Scientist: The target is the ribosomal silencing factor RsfS from Pseudomonadota, and the binder is a nanobody, numbered sequentially along its chain.

Target: MTDLEHILSSLDDMKGVDITPLDVSTLTSITDHMVIVTGKNTRHTRSMMLALIDLYPSLTCGKPVIEGDDYNEWILVNFGDVIVHIMLAHVRDYYAIEKLWSKDL

Starting nanobody: QVQLQESGGGLVQAGGSLRLSCAGSGRTSDIEAMAWFRQAPGKEREFVSSIIWESGATVYRDSVKGRFTIARDNAANAVYLQMNSLKPEDTAVYYCAAATYPFPLRYWGQGTQVTVSS

Predicted structure:
Amino acid sequence: MTDLEHILSSLDDMKGVDITPLDVSTLTSITDHMVIVTGKNTRHTRSMMLALIDLYPSLTCGKPVIEGDDYNEWILVNFGDVIVHIMLAHVRDYYAIEKLWSKDL
Amino acid sequence: QVQLQESGGGLVQAGGSLRLSCAGSGRTSDIEAMAWFRQAPGKEREFVSSIIWESGATVYRDSVKGRFTIARDNAANAVYLQMNSLKPEDTAVYYCAAATYPFPLRYWGQGTQVTVSS
């Protein structure tokens, strides 16, 4: 399994809502994939963050960098080639960040 | 860390055109994308258009495709929204936003009013 596949499987096992992977490798140099997922509440967002942190020994990338875990309404988990955004539903709707990275084909 | 200033709004008749500008200052080298949102009175804010800074890739909401064009000026650290064939339903406050790492779309301008009259 690829690192992306491991990450997606972990989010699905944690019952992440609306798991949306975006291939951004042709759009930006920051990362290859962005994954946006909704948590039901801040305990759920934190639980998904912790599950992702526990994955890194099984991944080809290093230990992830975590941002935004003070309030757990929007958590960023950066594995390098994959960046995961864990958001409450209203935060995800308000910022609409996945629109930025949608390809125009 | 990034400051954004919109300009170019105003009153225009239906079928007319306006060009909005958004100038960035501060740590603009961190900008990865810029976007326009709009909010009409009593409605939720909605996405209008975006441009990825390095690649120039663009996205438009369906209702503005073919009428609005987003463009960047790297030298001026600015983005523009050319709005053609304006309709009364385009009336809104238009906000510029910048996406930076780690949390994109944290930086917003104060907005510029666009009013389209019949």

Where is the site?

Colleague: It spans the target's strands around Trp74, a loop around Ser29, and the helical region from Tyr94 to Trp101. All structures and binding effects here are computed estimates, not measurements.

Scientist: Take Glu32→Tyr in CDR1 and Val59→Ile in CDR2. Glu32 rests against target Ile30, while Val59 grazes the region around Leu100. Would ordering this give me a better binder?

Colleague: Yes, a better predicted binder, and it becomes the current lead. Tyr32 adds target Trp101, and Ile59 settles against the target from Leu100 to Lys103, plus Leu105. Extra nonpolar surface probably helps, though neither mutation is isolated.

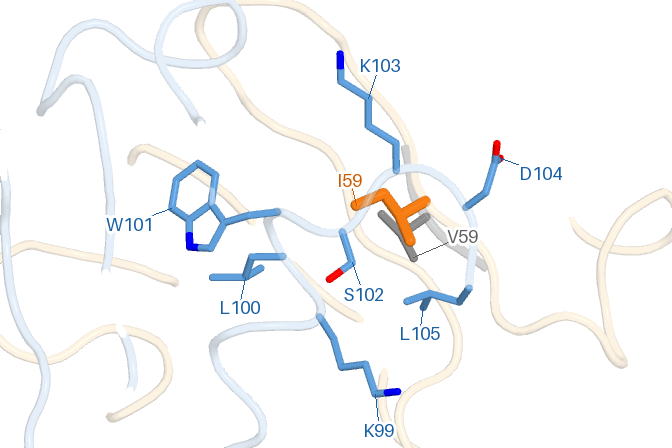
Val59→Ile, with the old side chain gray, the new one orange, and target residues including Leu100 and Trp101 blue. In every panel, a dashed line is a polar contact in that particular model; a bond that most other predictions lack is treated as absent in the text.

Scientist: Next, Ile59→Val with Leu105→Ile in CDR3. Ile59 has those contacts, and binder Leu105 touches target Ile97 and Leu100. Is this a worse binder than the current lead?

Colleague: Yes, it is predicted to bind far worse, with no reliable placement. Shortening one side chain and shifting the other's branch may loosen the packing.

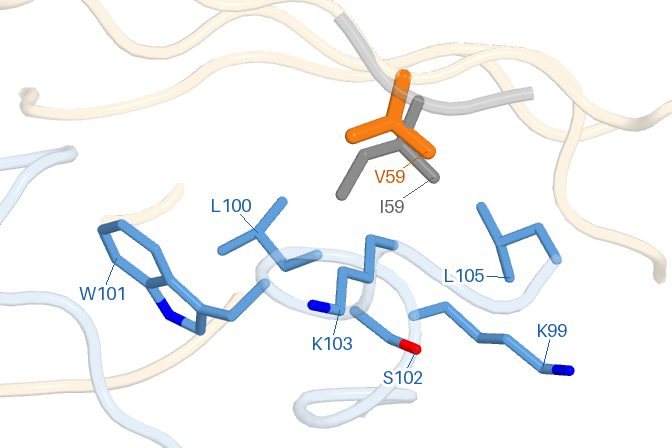
Ile59→Val beside target Leu100, Trp101 and Ser102.

Scientist: Is the Ala35→Gly, Phe103→Ser variant worse? Ala35 brushes target Leu100, and Phe103 lies against Glu67, Gly68, Trp74 and Leu76.

Colleague: Yes, far worse in the prediction, which finds no convincing complex. Serine presumably cannot cover the surface the ring does, though Gly35 may contribute.

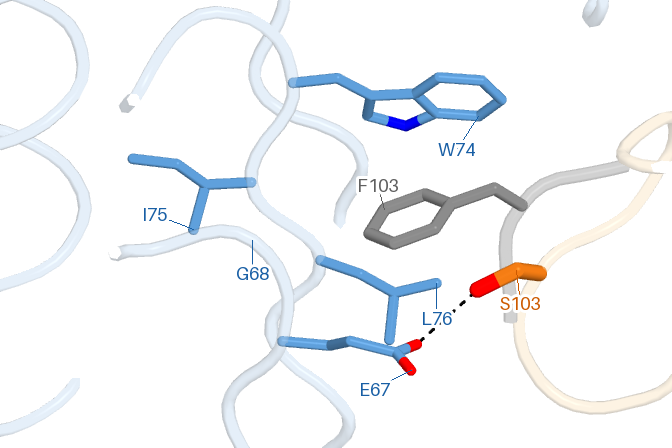
Phe103→Ser beside target Glu67, Trp74 and Leu76.

Scientist: Ser55 touches target Leu27 and hydrogen-bonds to its backbone, while Phe103 covers the Trp74 patch. Is Ser55→Pro with Phe103→Ile deleterious?

Colleague: Yes, severely so by prediction, and the binding mode is uncertain. Proline cannot donate a hydrogen bond, and isoleucine is a poor shape match for a flat ring.

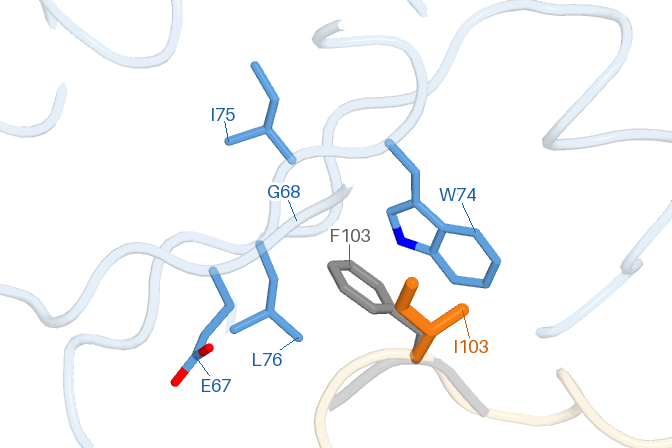
Phe103→Ile beside target Gly68, Trp74 and Leu76.

Scientist: Would Tyr32→Glu with Leu105→Ile give me a better binder? Tyr32 meets target Ile30 and Trp101, and binder Leu105 meets Ile97 and Leu100.

Colleague: No, a far worse one is expected, without a dependable pose. Both designs containing Ile105 fare badly, which makes it suspect, but each also reverts another residue.

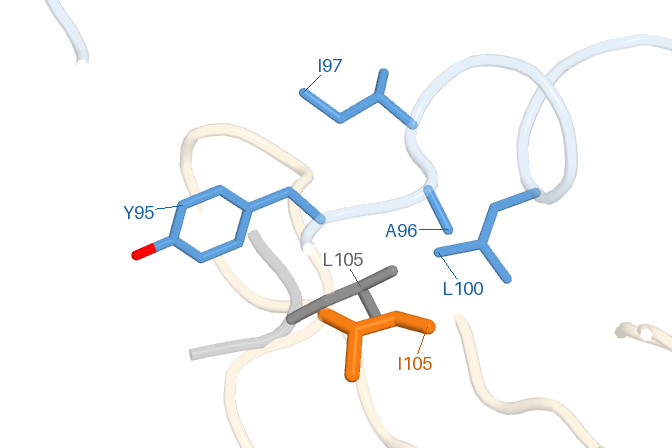
Leu105→Ile beside target Ile97 and Leu100.

Scientist: Ser50 skims target Lys99 and Leu100. Tyr101 touches Leu76 and Ile83 and hydrogen-bonds to Asn78. Does the nanobody bind worse after Ser50→Asp and Tyr101→Phe?

Colleague: Yes, much worse as modelled, with no settled position. Phenylalanine lacks the hydrogen-bonding hydroxyl, and aspartate may be costly to bury near Leu100.

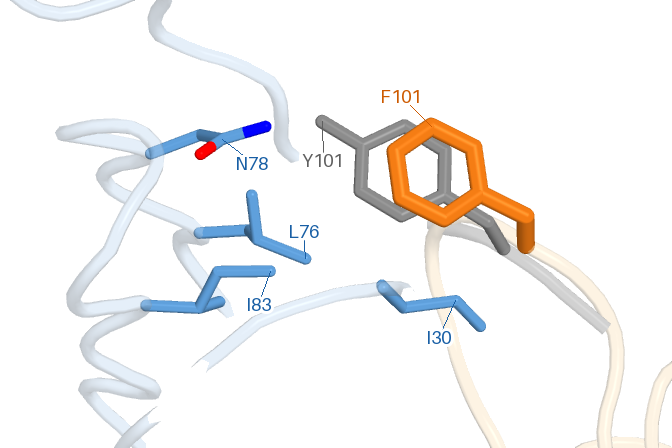
Tyr101→Phe beside target Leu76, Asn78 and Ile83.

Scientist: Is the Ala33→Gly, Tyr101→Arg variant worse? Ala33 only grazes target Leu100, and Tyr101 has those same three partners.

Colleague: No, it is predicted to be better and becomes the current lead. Gly33 makes no lasting contact. Arg101 trades tyrosine's partners for target Ile30 and a salt bridge to Glu67, while binder Arg106 gains one to Asp70. Charge pairing plausibly outweighs the losses, though Gly33 may share the credit.

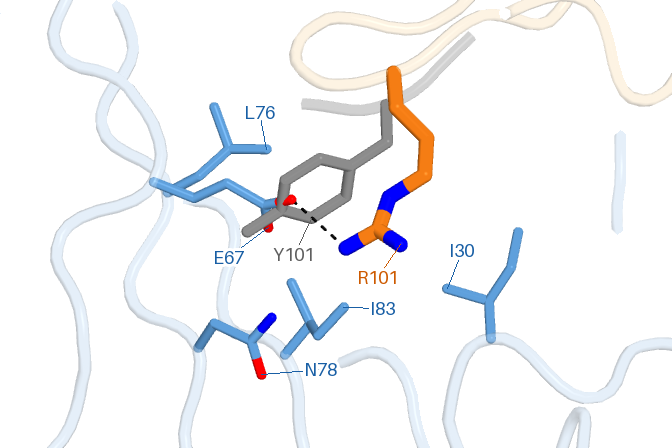
Tyr101→Arg among target Ile30, Glu67, Leu76 and Asn78.

Scientist: Is Ser55→Gly with Phe103→Met deleterious? Ser55 holds target Leu27, and Phe103 now spans Gly68, Asp69, Asp70, Trp74 and Leu76.

Colleague: Yes, predicted binding drops. Gly55 lets go of Leu27, Met103 keeps only Trp74 and Leu76, and binder Arg106 loses its salt bridge. Methionine seems to replace only part of the ring's coverage.

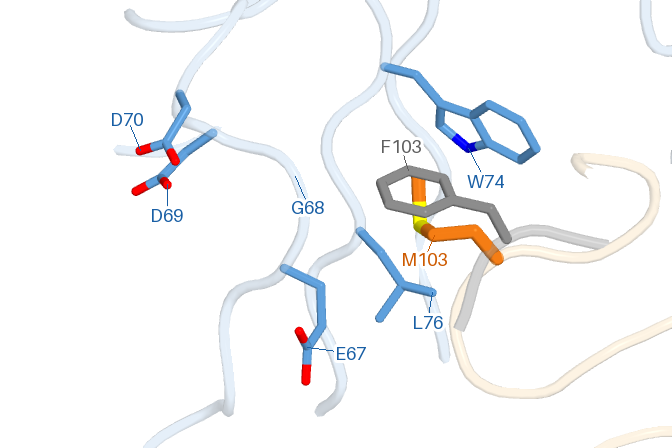
Phe103→Met beside target Asp70, Trp74 and Leu76.

Scientist: Would ordering Ile59→Val with Leu105→Pro give me a better binder? Ile59 now touches target Trp101 and Ser102, and binder Leu105 sits on Ile97 and Leu100.

Colleague: No, a far worse predicted binder, with no clear pose. Both side chains lose reach, and proline may distort CDR3.

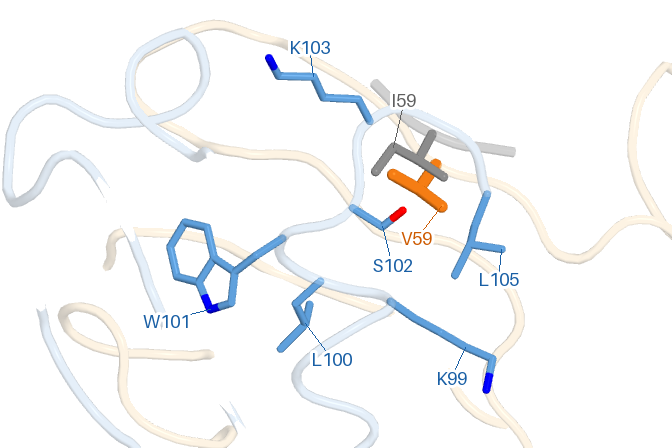
Ile59→Val beside target Trp101 and Ser102.

Scientist: Tyr32 leans on target Ile30 and Trp101, and Ser50 just reaches Lys99 and Leu100. Is binding worse after Tyr32→Gln and Ser50→Gly?

Colleague: Yes, it is computed to be far worse, and no trustworthy complex emerges. Polar glutamine probably suits those nonpolar partners less than a ring does, though Gly50 could matter too.

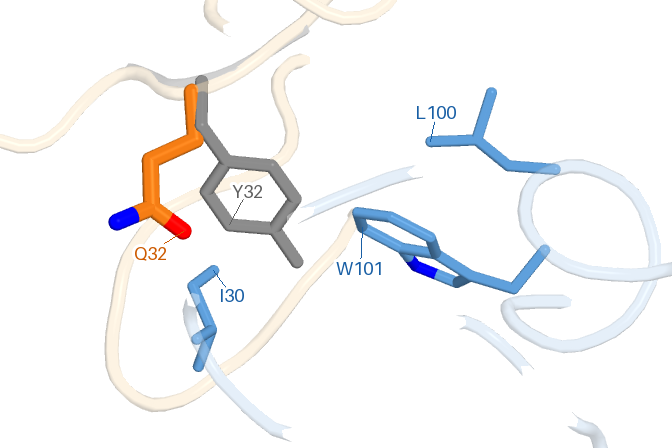
Tyr32→Gln beside target Ile30 and Trp101.

Scientist: Is the Tyr32→Pro, Ala35→Met variant worse? Tyr32 bridges target Ile30 and Trp101, and Ala35 lightly contacts Leu100.

Colleague: Yes, far worse by prediction, with its placement unresolved. Proline removes the aromatic surface, and methionine may crowd the space alanine occupies.

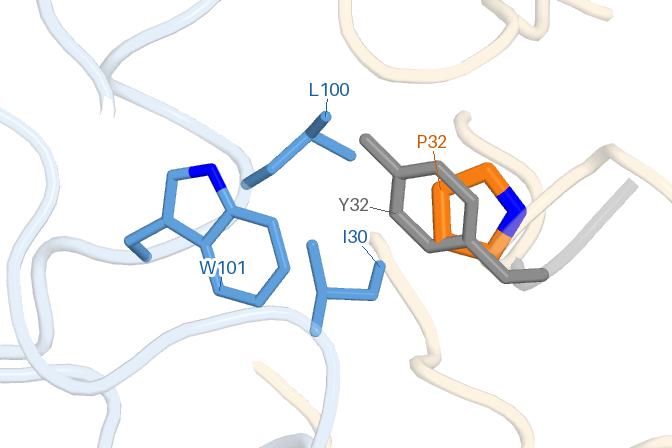
Tyr32→Pro, overlaid on the earlier design's pose, near target Ile30 and Trp101.

Scientist: Is Ile59→Leu with Leu105→Asp deleterious? The old residues touch target Trp101 and Ser102, and Ile97 and Leu100, respectively.

Colleague: Yes, the expected loss is large, with no credible pose. A charge against two hydrophobic residues is the likelier cause, so this says little about Leu59.

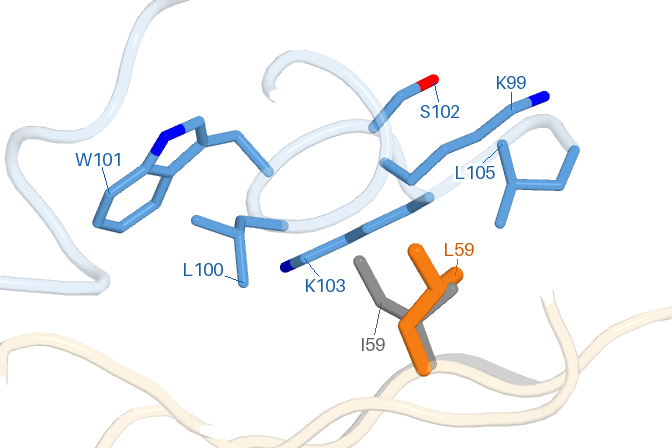
Ile59→Leu, overlaid on the earlier design's pose, near target Trp101 and Ser102.

Scientist: Would Arg101→Ser with Phe103→Leu give me a better binder? Arg101 engages target Ile30 and Glu67, and Phe103 stretches from Gly68 to Leu76.

Colleague: No, predicted binding is far worse. Ser101 has no stable partner, Leu103 retains Gly68, Trp74 and Leu76 but not the aspartates, and binder Arg106 releases Asp70. Losing both salt bridges probably contributes.

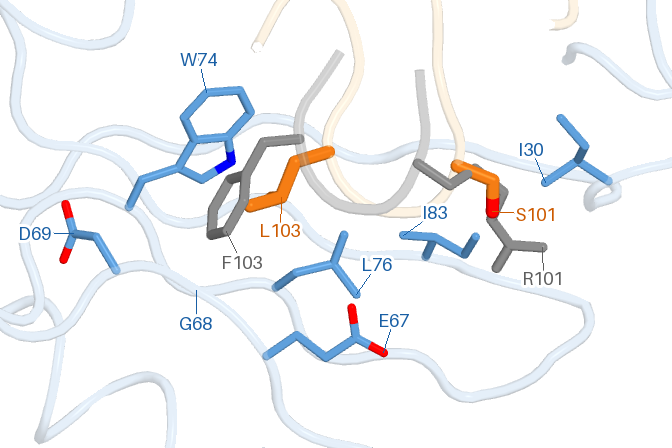
Arg101→Ser and Phe103→Leu near target Glu67, Trp74 and Leu76.

Scientist: Glu54 touches target Thr28 and hydrogen-bonds to Ser29. Arg106 pairs with Asp70 and lies against Trp74 and Tyr95. Is binding worse after Glu54→Arg and Arg106→Met?

Colleague: Yes, far worse as modelled, with no well-defined complex. Arg54 swaps a hydrogen-bond acceptor for a donor, and methionine cannot form the salt bridge. Either could be responsible.

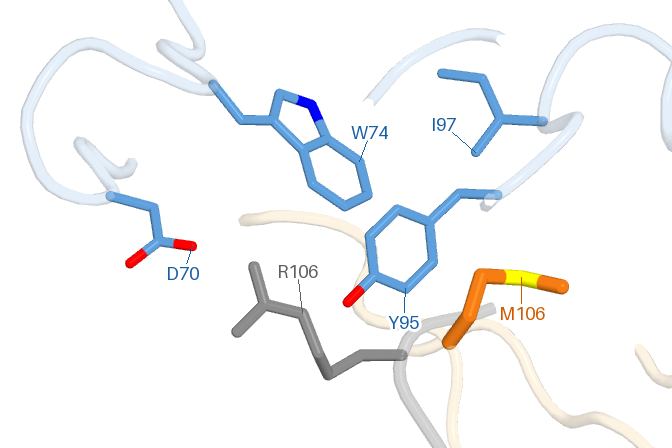
Arg106→Met, overlaid on the earlier design's pose, near target Asp70, Trp74 and Tyr95.

Scientist: Is the Ser50→Glu, Phe103→Leu variant worse? Ser50 sits at the edge of target Lys99 and Leu100, and Phe103 on the Trp74 patch.

Colleague: Yes, far worse in the prediction, and it cannot be placed reliably. The other Leu103 design keeps a pose, hinting that an acid at position 50 adds trouble despite the nearby lysine.

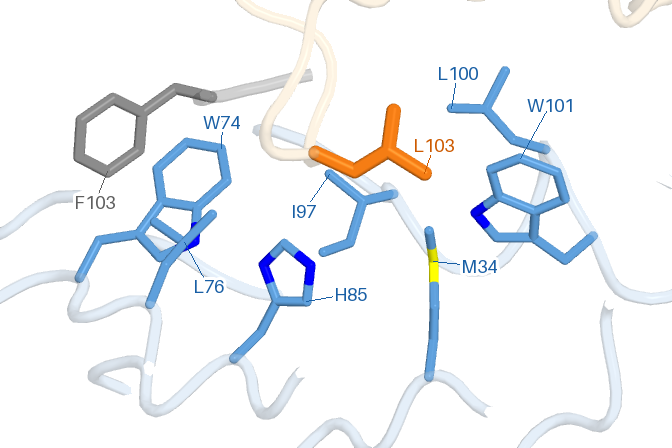
Phe103→Leu with target Trp74, Leu76 and Ile97.

Scientist: Is Tyr32→Leu with Pro104→Arg deleterious? Tyr32 contacts target Ile30 and Trp101, and Pro104 nestles among Trp74, His85 and Ile97.

Colleague: Yes, strongly so by prediction, with no convincing arrangement. Arginine is probably too large and polar for proline's niche, and leucine offers less surface than tyrosine.

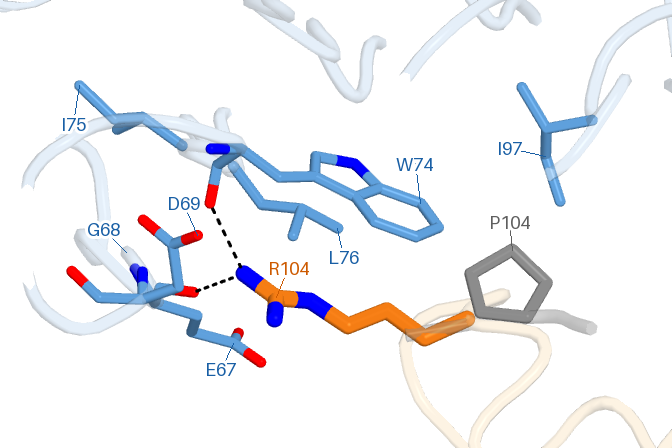
Pro104→Arg beside target Trp74 and Ile97.

Scientist: Which design is best overall?

Colleague: The one carrying Glu32→Tyr, Ala33→Gly, Val59→Ile and Tyr101→Arg. It is predicted to bind far better than the start, though its modelled interface is only moderately certain.

Sequence: QVQLQESGGGLVQAGGSLRLSCAGSGRTSDIYGMAWFRQAPGKEREFVSSIIWESGATIYRDSVKGRFTIARDNAANAVYLQMNSLKPEDTAVYYCAAATRPFPLRYWGQGTQVTVSS

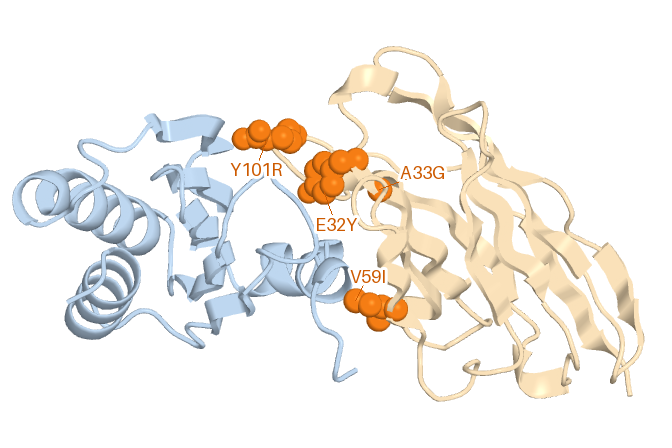
The final complex, with the target pale blue, the binder pale orange, and side chains that differ from the start as orange spheres.

Scientist: What does this target want from a binder?

Colleague: The predictions favor a nonpolar CDR3 center, with Phe103 on target Trp74 and Leu76, compact Pro104 by His85, and Leu105 on Ile97 and Leu100. Flanking arginines at binder positions 101 and 106 pair with target Glu67 and Asp70. Aromatic Tyr32 and hydrophobic Ile59 cover target Trp101, while polar Glu54 and Ser55 hydrogen-bond to Ser29 and Leu27.

They argue against shrinking the rings at binder positions 32 and 103, removing those arginines, reshaping Leu105, or putting charge at 50, 104 or 105. Since the mutations come in pairs, each single-position preference remains an inference.